# Side-chain replacements in a minibinder for a PRC-barrel protein

The target is a PRC-barrel domain-containing protein from Candidatus Magasanikbacteria.

Target sequence: MPRVNFSQLKKLPVYTQSGVYLGKVVDAILSAEDNLILQYKVRSRFIGGRIFLINSSQVVEIKADRLVVEDALSAEVVAPIAISTKQVAES

Starting binder sequence: QLFNDNYILKVLILRAVGEKNKYILATLVVLFDKKTGKPVIQKGFEYAIPSPNITDEDRKQAIKEGVEKFKKAVQ

Predicted structure:
Amino acid sequence: MPRVNFSQLKKLPVYTQSGVYLGKVVDAILSAEDNLILQYKVRSRFIGGRIFLINSSQVVEIKADRLVVEDALSAEVVAPIAISTKQVAES
Amino acid sequence: QLFNDNYILKVLILRAVGEKNKYILATLVVLFDKKTGKPVIQKGFEYAIPSPNITDEDRKQAIKEGVEKFKKAVQ
């Protein structure tokens, strides 16, 4: 079973299974009673540098280079939009 | 082009932590390439709600506003 140092955990970029970048792990909340991680604190610059809590139950995998979470965080919206090829290329 | 079969738009709604006296939903609007399944454009917006509980109406309005803001930003 792979092991992750706490210092490594604090710095992991967080992605959904679909590849959406959410931010980086900055802290973890443990149960002192059960000696297990309950939540991860994740900071994202996309949304004002705010901190989010991601429950450990939402984590699919902890890799050496990232923390992967469920896509079930999202609501799917299928909507036609007008976009230009130039806008997509420059993003 | 009002329709684009190569892309799909998804909205992720997250609750911000540590916000005192304000309840903020973060809407992360993501355009995915259907062929690769990967995000192409990603933009985040904030939506304030009046209480700590997120209602269905709050979700609908946050999605609506996030999508509209995304469309303006990419056109």
């Amino acid at each position: 079973m792979p092991r992750v140092n706490f210092s490594q955990l604090k710095k992991l970029p967080v992605y959904t299974q679909s590849g959406v970048y959410l931010g980086k792990v900055v802290d973890a909340i443990l149960s002192a009673e059960d000696n297990l991680i309950l939540q991860y604190k994740v900071r994202s610059r996309f949304i004002g540098g705010r901190i989010f809590l991601i429950n450990s139950s939402q984590v699919v995998e902890i890799k050496a280079d990232r923390l992967v979470v469920e896509d079930a965080l999202s609501a799917e919206v299928v909507a036609p939009i007008a976009i230009s090829t130039k806008q997509v290329a420059e993003s | 082009q009002l329709f684009n079969d190569n892309y799909i738009l998804k909205v992720l709604i997250l609750r911000a932590v540590g916000e005192k006296n304000k309840y903020i939903l973060a809407t992360l609007v993501v355009l995915f390439d259907k062929k690769t399944g990967k995000p192409v454009i990603q933009k985040g917006f904030e939506y304030a709600i009046p209480s700590p509980n997120i209602t269905d109406e709050d979700r609908k309005q946050a999605i609506k506003e996030g999508v509209e803001k995304f469309k303006k930003a990419v056109q």

All structures and outcomes described here are predicted by computation, and none is measured in a laboratory.

## Leucine 12 to aspartate, glutamine 42 to threonine

Binder Leu12 grazes target Thr16, Val20, Leu22 and Leu73, while binder Gln42 hydrogen-bonds to the backbone of target Tyr21 and rests against Phe46. What happens with aspartate and threonine in their places?

Result: The candidate ranks about the same, so the starting design remains the baseline. Asp12 meets target Ala72, and Thr42 keeps the contact with target Phe46 but loses the hydrogen bond. That bond may be dispensable, or new packing elsewhere may offset its loss.

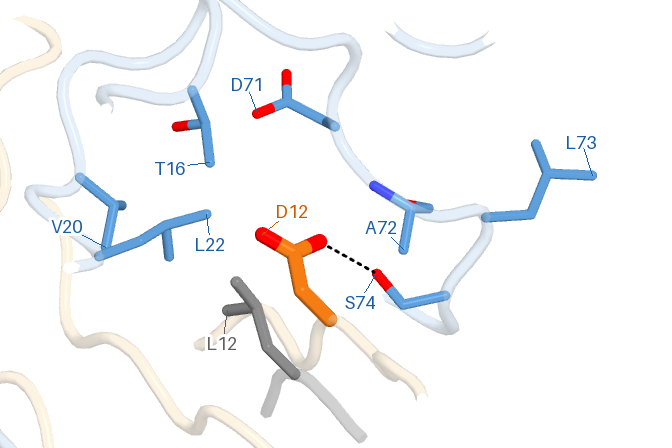
Leucine 12 to aspartate, with the old side chain gray, the new one orange, and target residues including Thr16, Val20 and Ala72 blue. Dashes in these pictures mark polar contacts in a single prediction; the text follows the consensus of the predictions, so the two can differ.

## Glutamine 42 to phenylalanine, valine 74 to serine

Binder Gln42 engages target Tyr21 and Phe46, and Val74, in the binder's helix, brushes target Ile83 and Gln87. How do an aromatic ring at 42 and a small polar group at 74 fare?

Result: This pair ranks worse. Its placement on the target is uncertain, so no contacts are available to explain the drop.

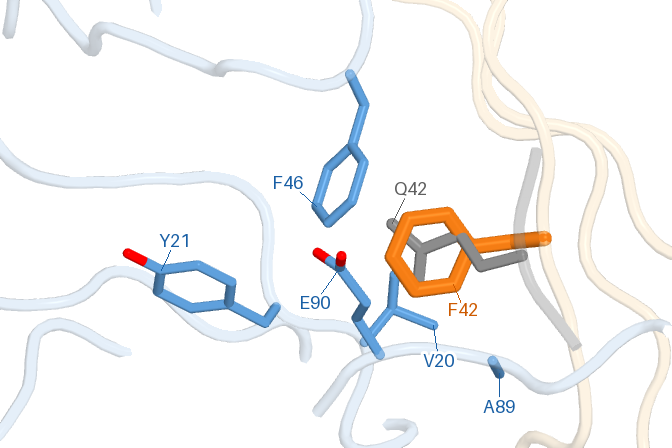
Glutamine 42 to phenylalanine, near target Val20, Tyr21 and Phe46.

## Valine 11 to leucine, isoleucine 24 to lysine

Val11, on the binder's first strand, lightly touches target Ser74 and Ala75. Ile24, on its second, lies against target Arg50. What do leucine and lysine do here?

Result: The design ranks worse, with no reliable bound arrangement. A positive lysine beside target Arg50 could be unfavorable, though the leucine may also contribute.

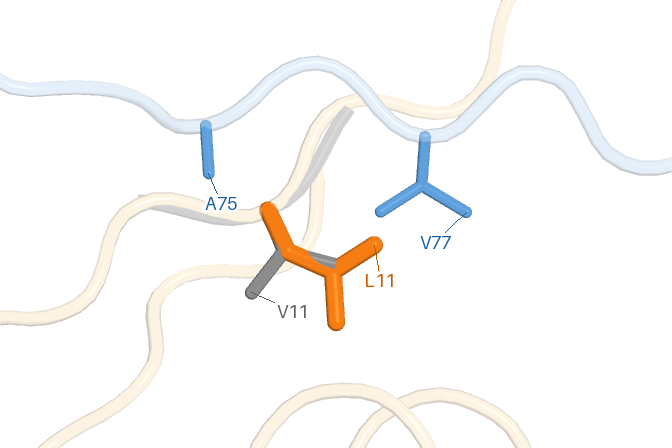
Valine 11 to leucine, overlaid on the baseline's pose beside target Ala75 and Val77.

## Glutamate 19 to asparagine, phenylalanine 70 to isoleucine

The binder's loop residue Glu19 only skims target Arg50, and its helix residue Phe70 has no consistent target contact. Does replacing them matter?

Result: It ranks worse, and the complex is poorly defined. Losing a negative charge near target Arg50 or disturbing the binder's own packing are both possible causes.

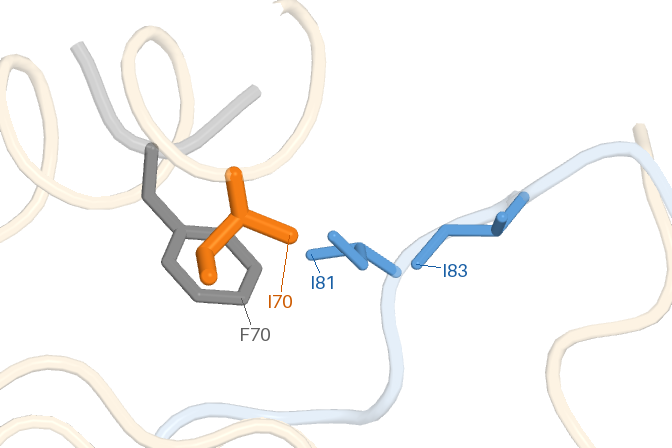
Phenylalanine 70 to isoleucine, with target Ile81 and Ile83.

## Leucine 9 to tryptophan, leucine 12 to histidine

Binder Leu9 shares a backbone hydrogen bond with target Val77, while binder Leu12 sits loosely by target Thr16 and Val20. How does the first strand take two ring-shaped side chains?

Result: The candidate ranks worse and cannot be placed with confidence. Backbone pairing gains nothing directly from a larger side chain, and tryptophan might crowd it, but the two effects cannot be separated.

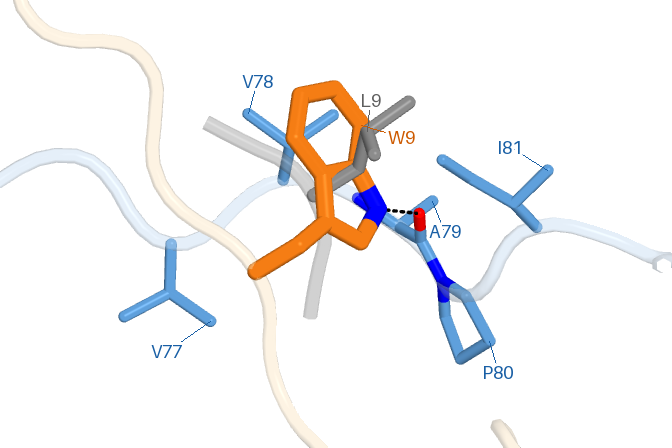
Leucine 9 to tryptophan, alongside target Val77 through Ile81.

## Isoleucine 13 to tyrosine, phenylalanine 70 to aspartate

Binder Ile13 makes glancing contact with target Leu73, and binder Phe70 has no regular partner on the target. What follows from tyrosine and aspartate?

Result: These replacements rank worse, leaving the binding geometry unresolved. Both candidates that remove Phe70 fall behind, which hints at a role in the binder's fold, although each carries another change.

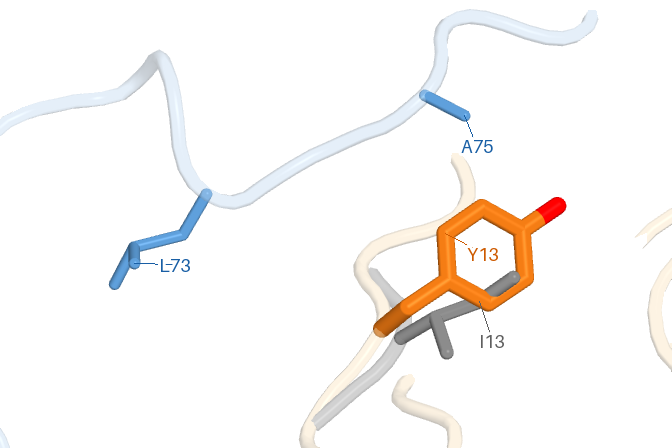
Isoleucine 13 to tyrosine, overlaid on the baseline's pose near target Leu73 and Ala75.

## Leucine 12 to tyrosine, leucine 14 to phenylalanine

Binder Leu12 only just reaches the target patch around Thr16 and Val20, while binder Leu14 rests on target Phe52 and Leu73. What if both become aromatic?

Result: The candidate ranks better and becomes the baseline. Tyr12 packs against target Thr16 and Val20, and Phe14 against target Leu22, Phe46 and Phe52. Binder Arg15 gains a backbone hydrogen bond with target Leu53, though binder Ala26 and Pro39 lose some packing. Residues two apart on a strand point the same way, so the rings probably fill this largely hydrophobic surface together. Neither can be credited alone.

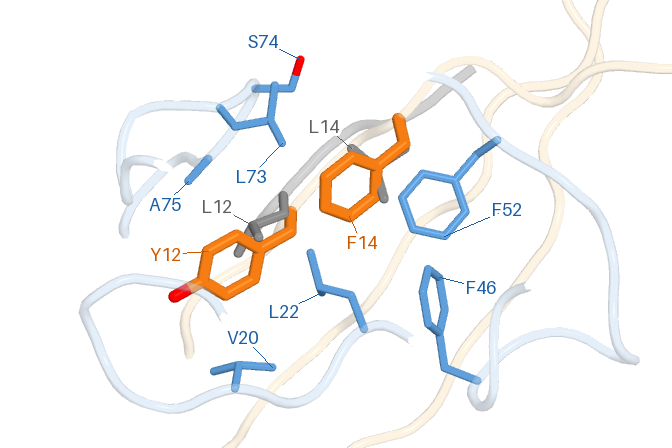
Leucine 12 to tyrosine and leucine 14 to phenylalanine, among target Val20, Leu22, Phe46 and Phe52.

## Glutamate 19 to glycine, valine 30 to isoleucine

In the new baseline, binder Glu19 has no lasting target contact, and binder Val30 sits against target Val20. What comes of removing one side chain and enlarging the other?

Result: The pair ranks worse, without a dependable model of the complex. Glycine may loosen the loop, or isoleucine may overfill the space beside target Val20.

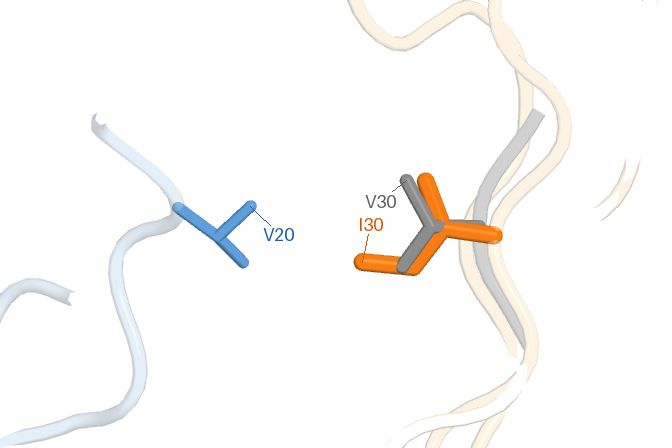
Valine 30 to isoleucine, next to target Val20.

## Valine 11 to lysine, alanine 16 to tyrosine

Binder Val11 grazes target Ser74 and Ala75, and Ala16, in a binder loop, contacts target Arg50. How do two much longer side chains fare?

Result: They rank worse, and the binder's position is uncertain. Both replacements tried at 11 give up valine's strand-favoring branched shape, a possible but unproven cause.

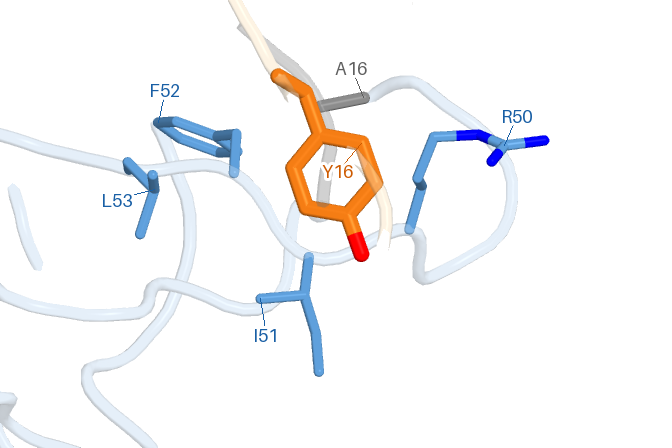
Alanine 16 to tyrosine, overlaid on the baseline's pose by target Arg50 through Leu53.

## Alanine 16 to isoleucine, glycine 37 to arginine

Binder Ala16 leans on target Arg50, while binder Gly37 has only faint contact with target Ser18. What do isoleucine and arginine change?

Result: This design ranks better, and both replacements enter the baseline. Ile16 still meets target Arg50, and Arg37 still only brushes target Ser18. The gains appear elsewhere: binder Leu2 pairs its backbone with target Ile83 and touches Thr85, and binder Leu31 packs against target Ile83. Local contacts do not explain the improvement.

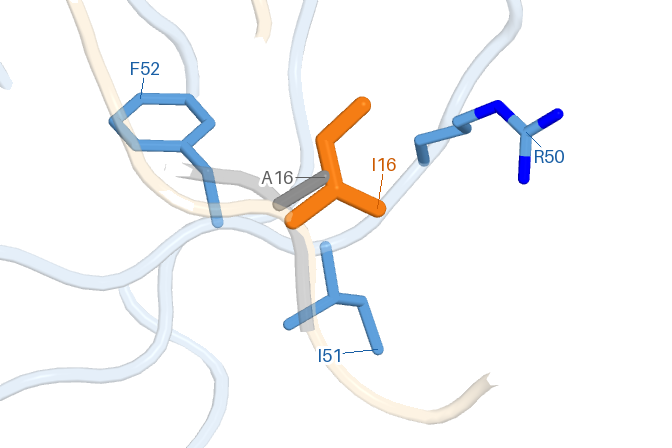
Alanine 16 to isoleucine, beside target Arg50, Ile51 and Phe52.

## Tyrosine 12 to phenylalanine, valine 74 to isoleucine

Binder Tyr12 now lies against target Thr16, Val20 and Asp71, hydrogen-bonding to the last. Binder Val74 skims target Ile81 through Ser84 and Gln87. What happens when 12 loses its hydroxyl and 74 grows?

Result: The candidate ranks worse. Phe12 keeps the packing but not the hydrogen bond, while Ile74 gains a backbone hydrogen bond to target Gln87. Bonds from binder Leu2 to target Ile83 and binder Lys10 to target Ser18 also vanish. The hydroxyl seems useful, although it is not tested alone.

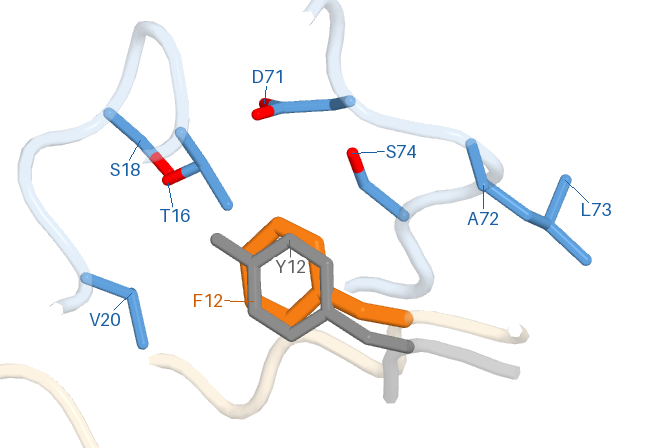
Tyrosine 12 to phenylalanine, with target Thr16, Ser18, Val20 and Asp71.

## Isoleucine 8 to serine, alanine 26 to asparagine

Binder Ile8 rests against target Glu76, and binder Ala26 nestles against target Phe46 and Ile47. How do polar residues behave at these sites?

Result: The design ranks far worse, and no trustworthy pose emerges. Serine offers less packing surface, and asparagine may push a polar amide against hydrophobic side chains that cannot satisfy it.

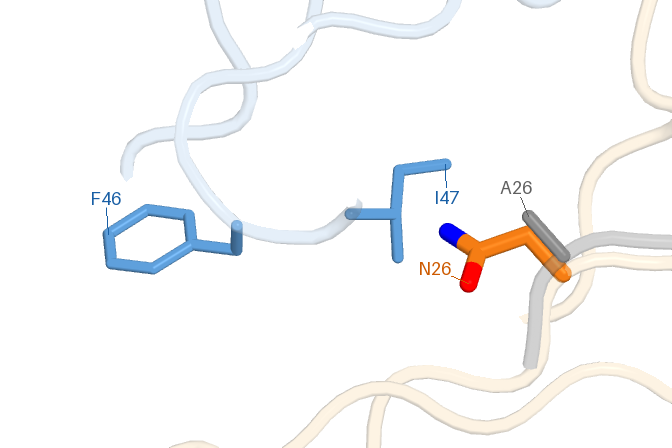
Alanine 26 to asparagine, beside target Phe46 and Ile47.

## Tyrosine 7 to phenylalanine, phenylalanine 45 to leucine

Binder Tyr7 makes no persistent target contact, and binder Phe45 just grazes target Ile47. What does trimming both do?

Result: It ranks worse. Phe7 stays unengaged and Leu45 stays marginal, but binder Leu2 loses its backbone bond with target Ile83. Contacts at the replaced positions offer no explanation.

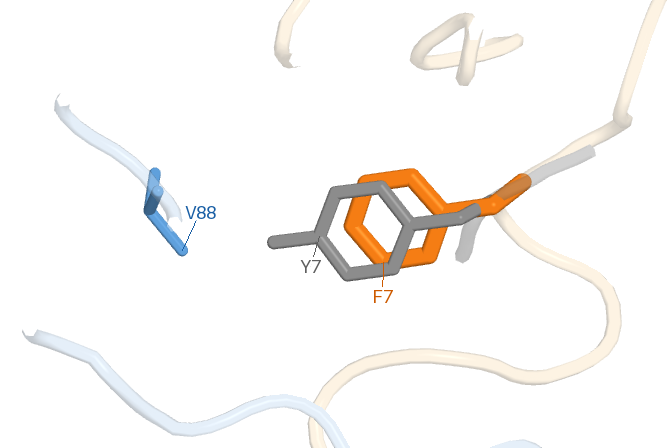
Tyrosine 7 to phenylalanine, shown with target Val88.

## Leucine 28 to isoleucine, isoleucine 41 to histidine

Binder Leu28 packs against target Phe46, and binder Ile41 against target Gln87. What is the effect of different branching at 28 and a polar ring at 41?

Result: The ranking is essentially unchanged, and the baseline stays. Ile28 only brushes target Leu22 and Phe52, and His41 finds no steady partner. Binder Leu2 and Lys10 lose contacts, while binder Leu9, Ile16 and Gln42 gain some, so the changes may cancel.

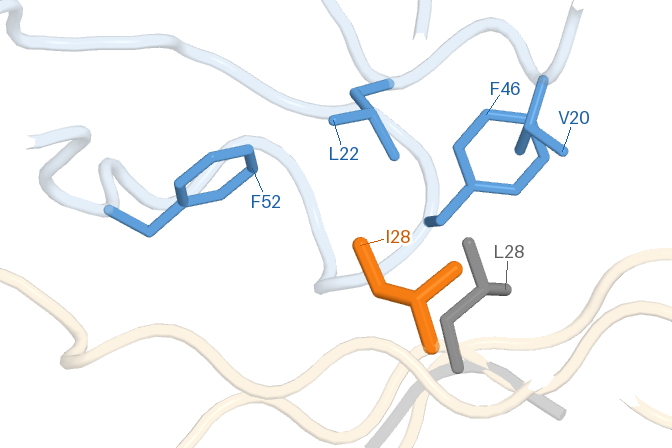
Leucine 28 to isoleucine, among target Val20, Leu22, Phe46 and Phe52.

## Tyrosine 12 to valine, leucine 28 to isoleucine

Binder Tyr12 covers target Thr16 and Val20 and bonds to Asp71, while binder Leu28 meets target Phe46. How does isoleucine at 28 fare alongside valine at 12?

Result: This combination ranks far worse. Both new side chains touch the target only lightly, the bond from position 12 disappears, and binder Lys10 loses its salt bridge to target Asp71. Binder Phe14 also leaves target Phe46. Because the previous candidate tolerates Ile28, losing tyrosine is the likelier cause.

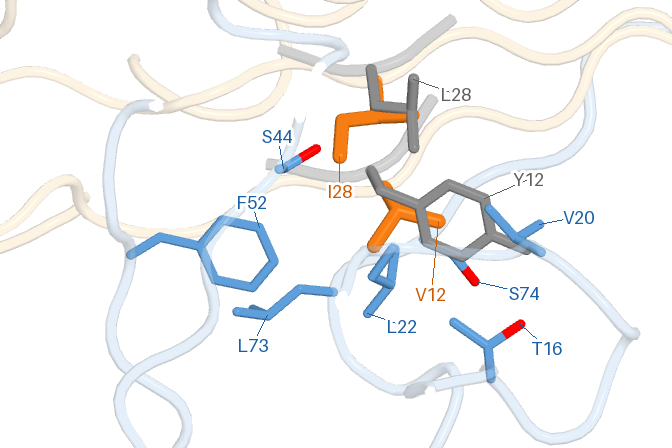
Tyrosine 12 to valine and leucine 28 to isoleucine, with target Thr16, Val20, Leu22 and Phe52.

## Arginine 15 to proline, glutamate 46 to arginine

Binder Arg15 packs against target Leu53 and shares a backbone hydrogen bond with it. Binder Glu46 touches target Ile47 and forms a salt bridge with Arg50. What do a proline and a charge reversal bring?

Result: The candidate ranks better and takes over as the baseline. Pro15 keeps the backbone bond, which proline can accept through its carbonyl. Arg46 lies against target Arg50 despite their like charges. Binder Tyr12 gains a hydrogen bond to target Ser18, and binder Ile16 and Leu28 reach target Ile47 and Phe52 respectively, though some packing on target Phe46 and Ser74 is lost. Proline may stiffen the end of the strand, and arginines can stack, but neither effect is isolated.

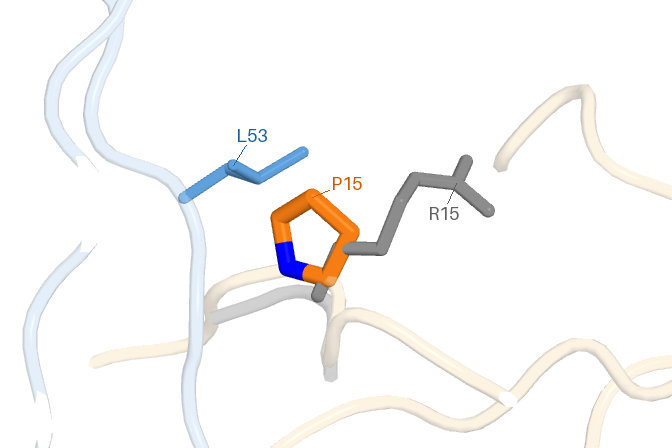
Arginine 15 to proline, next to target Leu53.

## Leucine 2 to lysine, asparagine 4 to isoleucine

In this baseline, binder Leu2 only skims target Ala82, and binder Asn4 lightly touches target Ile81 and Ala82. What do lysine and isoleucine do in this terminal loop?

Result: The design ranks about level with the baseline and is not carried forward. Lys2 pairs its backbone with target Ile83 and touches Thr85, while Ile4 pairs with target Ile81 and packs against Ile83. The added contacts bring no clear benefit, perhaps because ordering flexible segments has a cost.

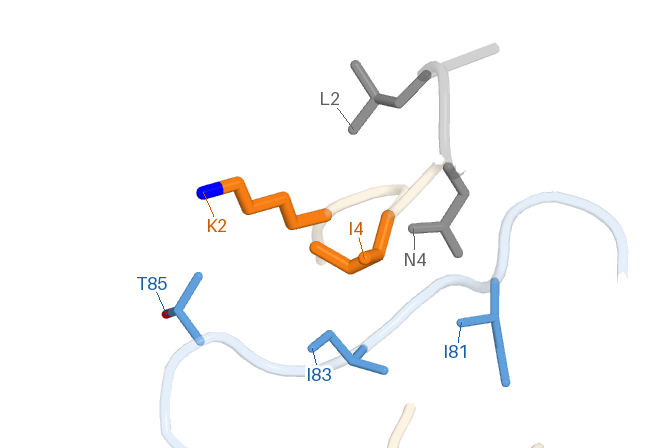
Leucine 2 to lysine and asparagine 4 to isoleucine, with the old binder overlaid on the new pose near target Ile81, Ile83 and Thr85.

## The best design and what the predictions favor

Final binder sequence: QLFNDNYILKVYIFPIVGEKNKYILATLVVLFDKKTRKPVIQKGFRYAIPSPNITDEDRKQAIKEGVEKFKKAVQ

This design ranks far better than the start, and its interface is predicted with confidence. It carries leucine 12 to tyrosine, leucine 14 to phenylalanine, arginine 15 to proline, alanine 16 to isoleucine, glycine 37 to arginine and glutamate 46 to arginine.

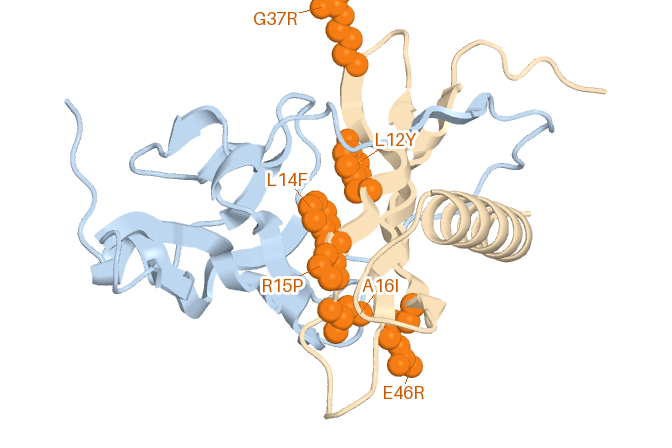
The final complex, with the target pale blue, the binder pale orange, and side chains that differ from the start as orange spheres.

The predictions favor a binder whose first strand and following loop pair with the target's backbone, joining binder positions 9, 11, 15 and 17 to target Val77, Ala75, Leu53 and Ile51. Along that strand, they favor tyrosine at 12, which combines packing on target Thr16 and Val20 with hydrogen bonds to Ser18 and Asp71, and phenylalanine at 14, against target Leu22, Phe52 and Ile54.

Around this center, the modelled interface uses nonpolar side chains: binder Ile16 and the small Ala26 on target Ile47, binder Leu28 on target Phe52, and binder Val30 and Phe32 on target Val20. Binder Lys10 forms salt bridges with target Asp71 and Glu76, as does binder Lys43 with target Glu90. A salt bridge to target Arg50 appears optional.

With the caution that every replacement is tested in a pair, the predictions argue against giving up tyrosine at binder position 12, making 8 and 26 polar, or lengthening Val11. They also discourage treating residues such as binder Glu19 and Phe70 as free to change merely because they make little contact with the target.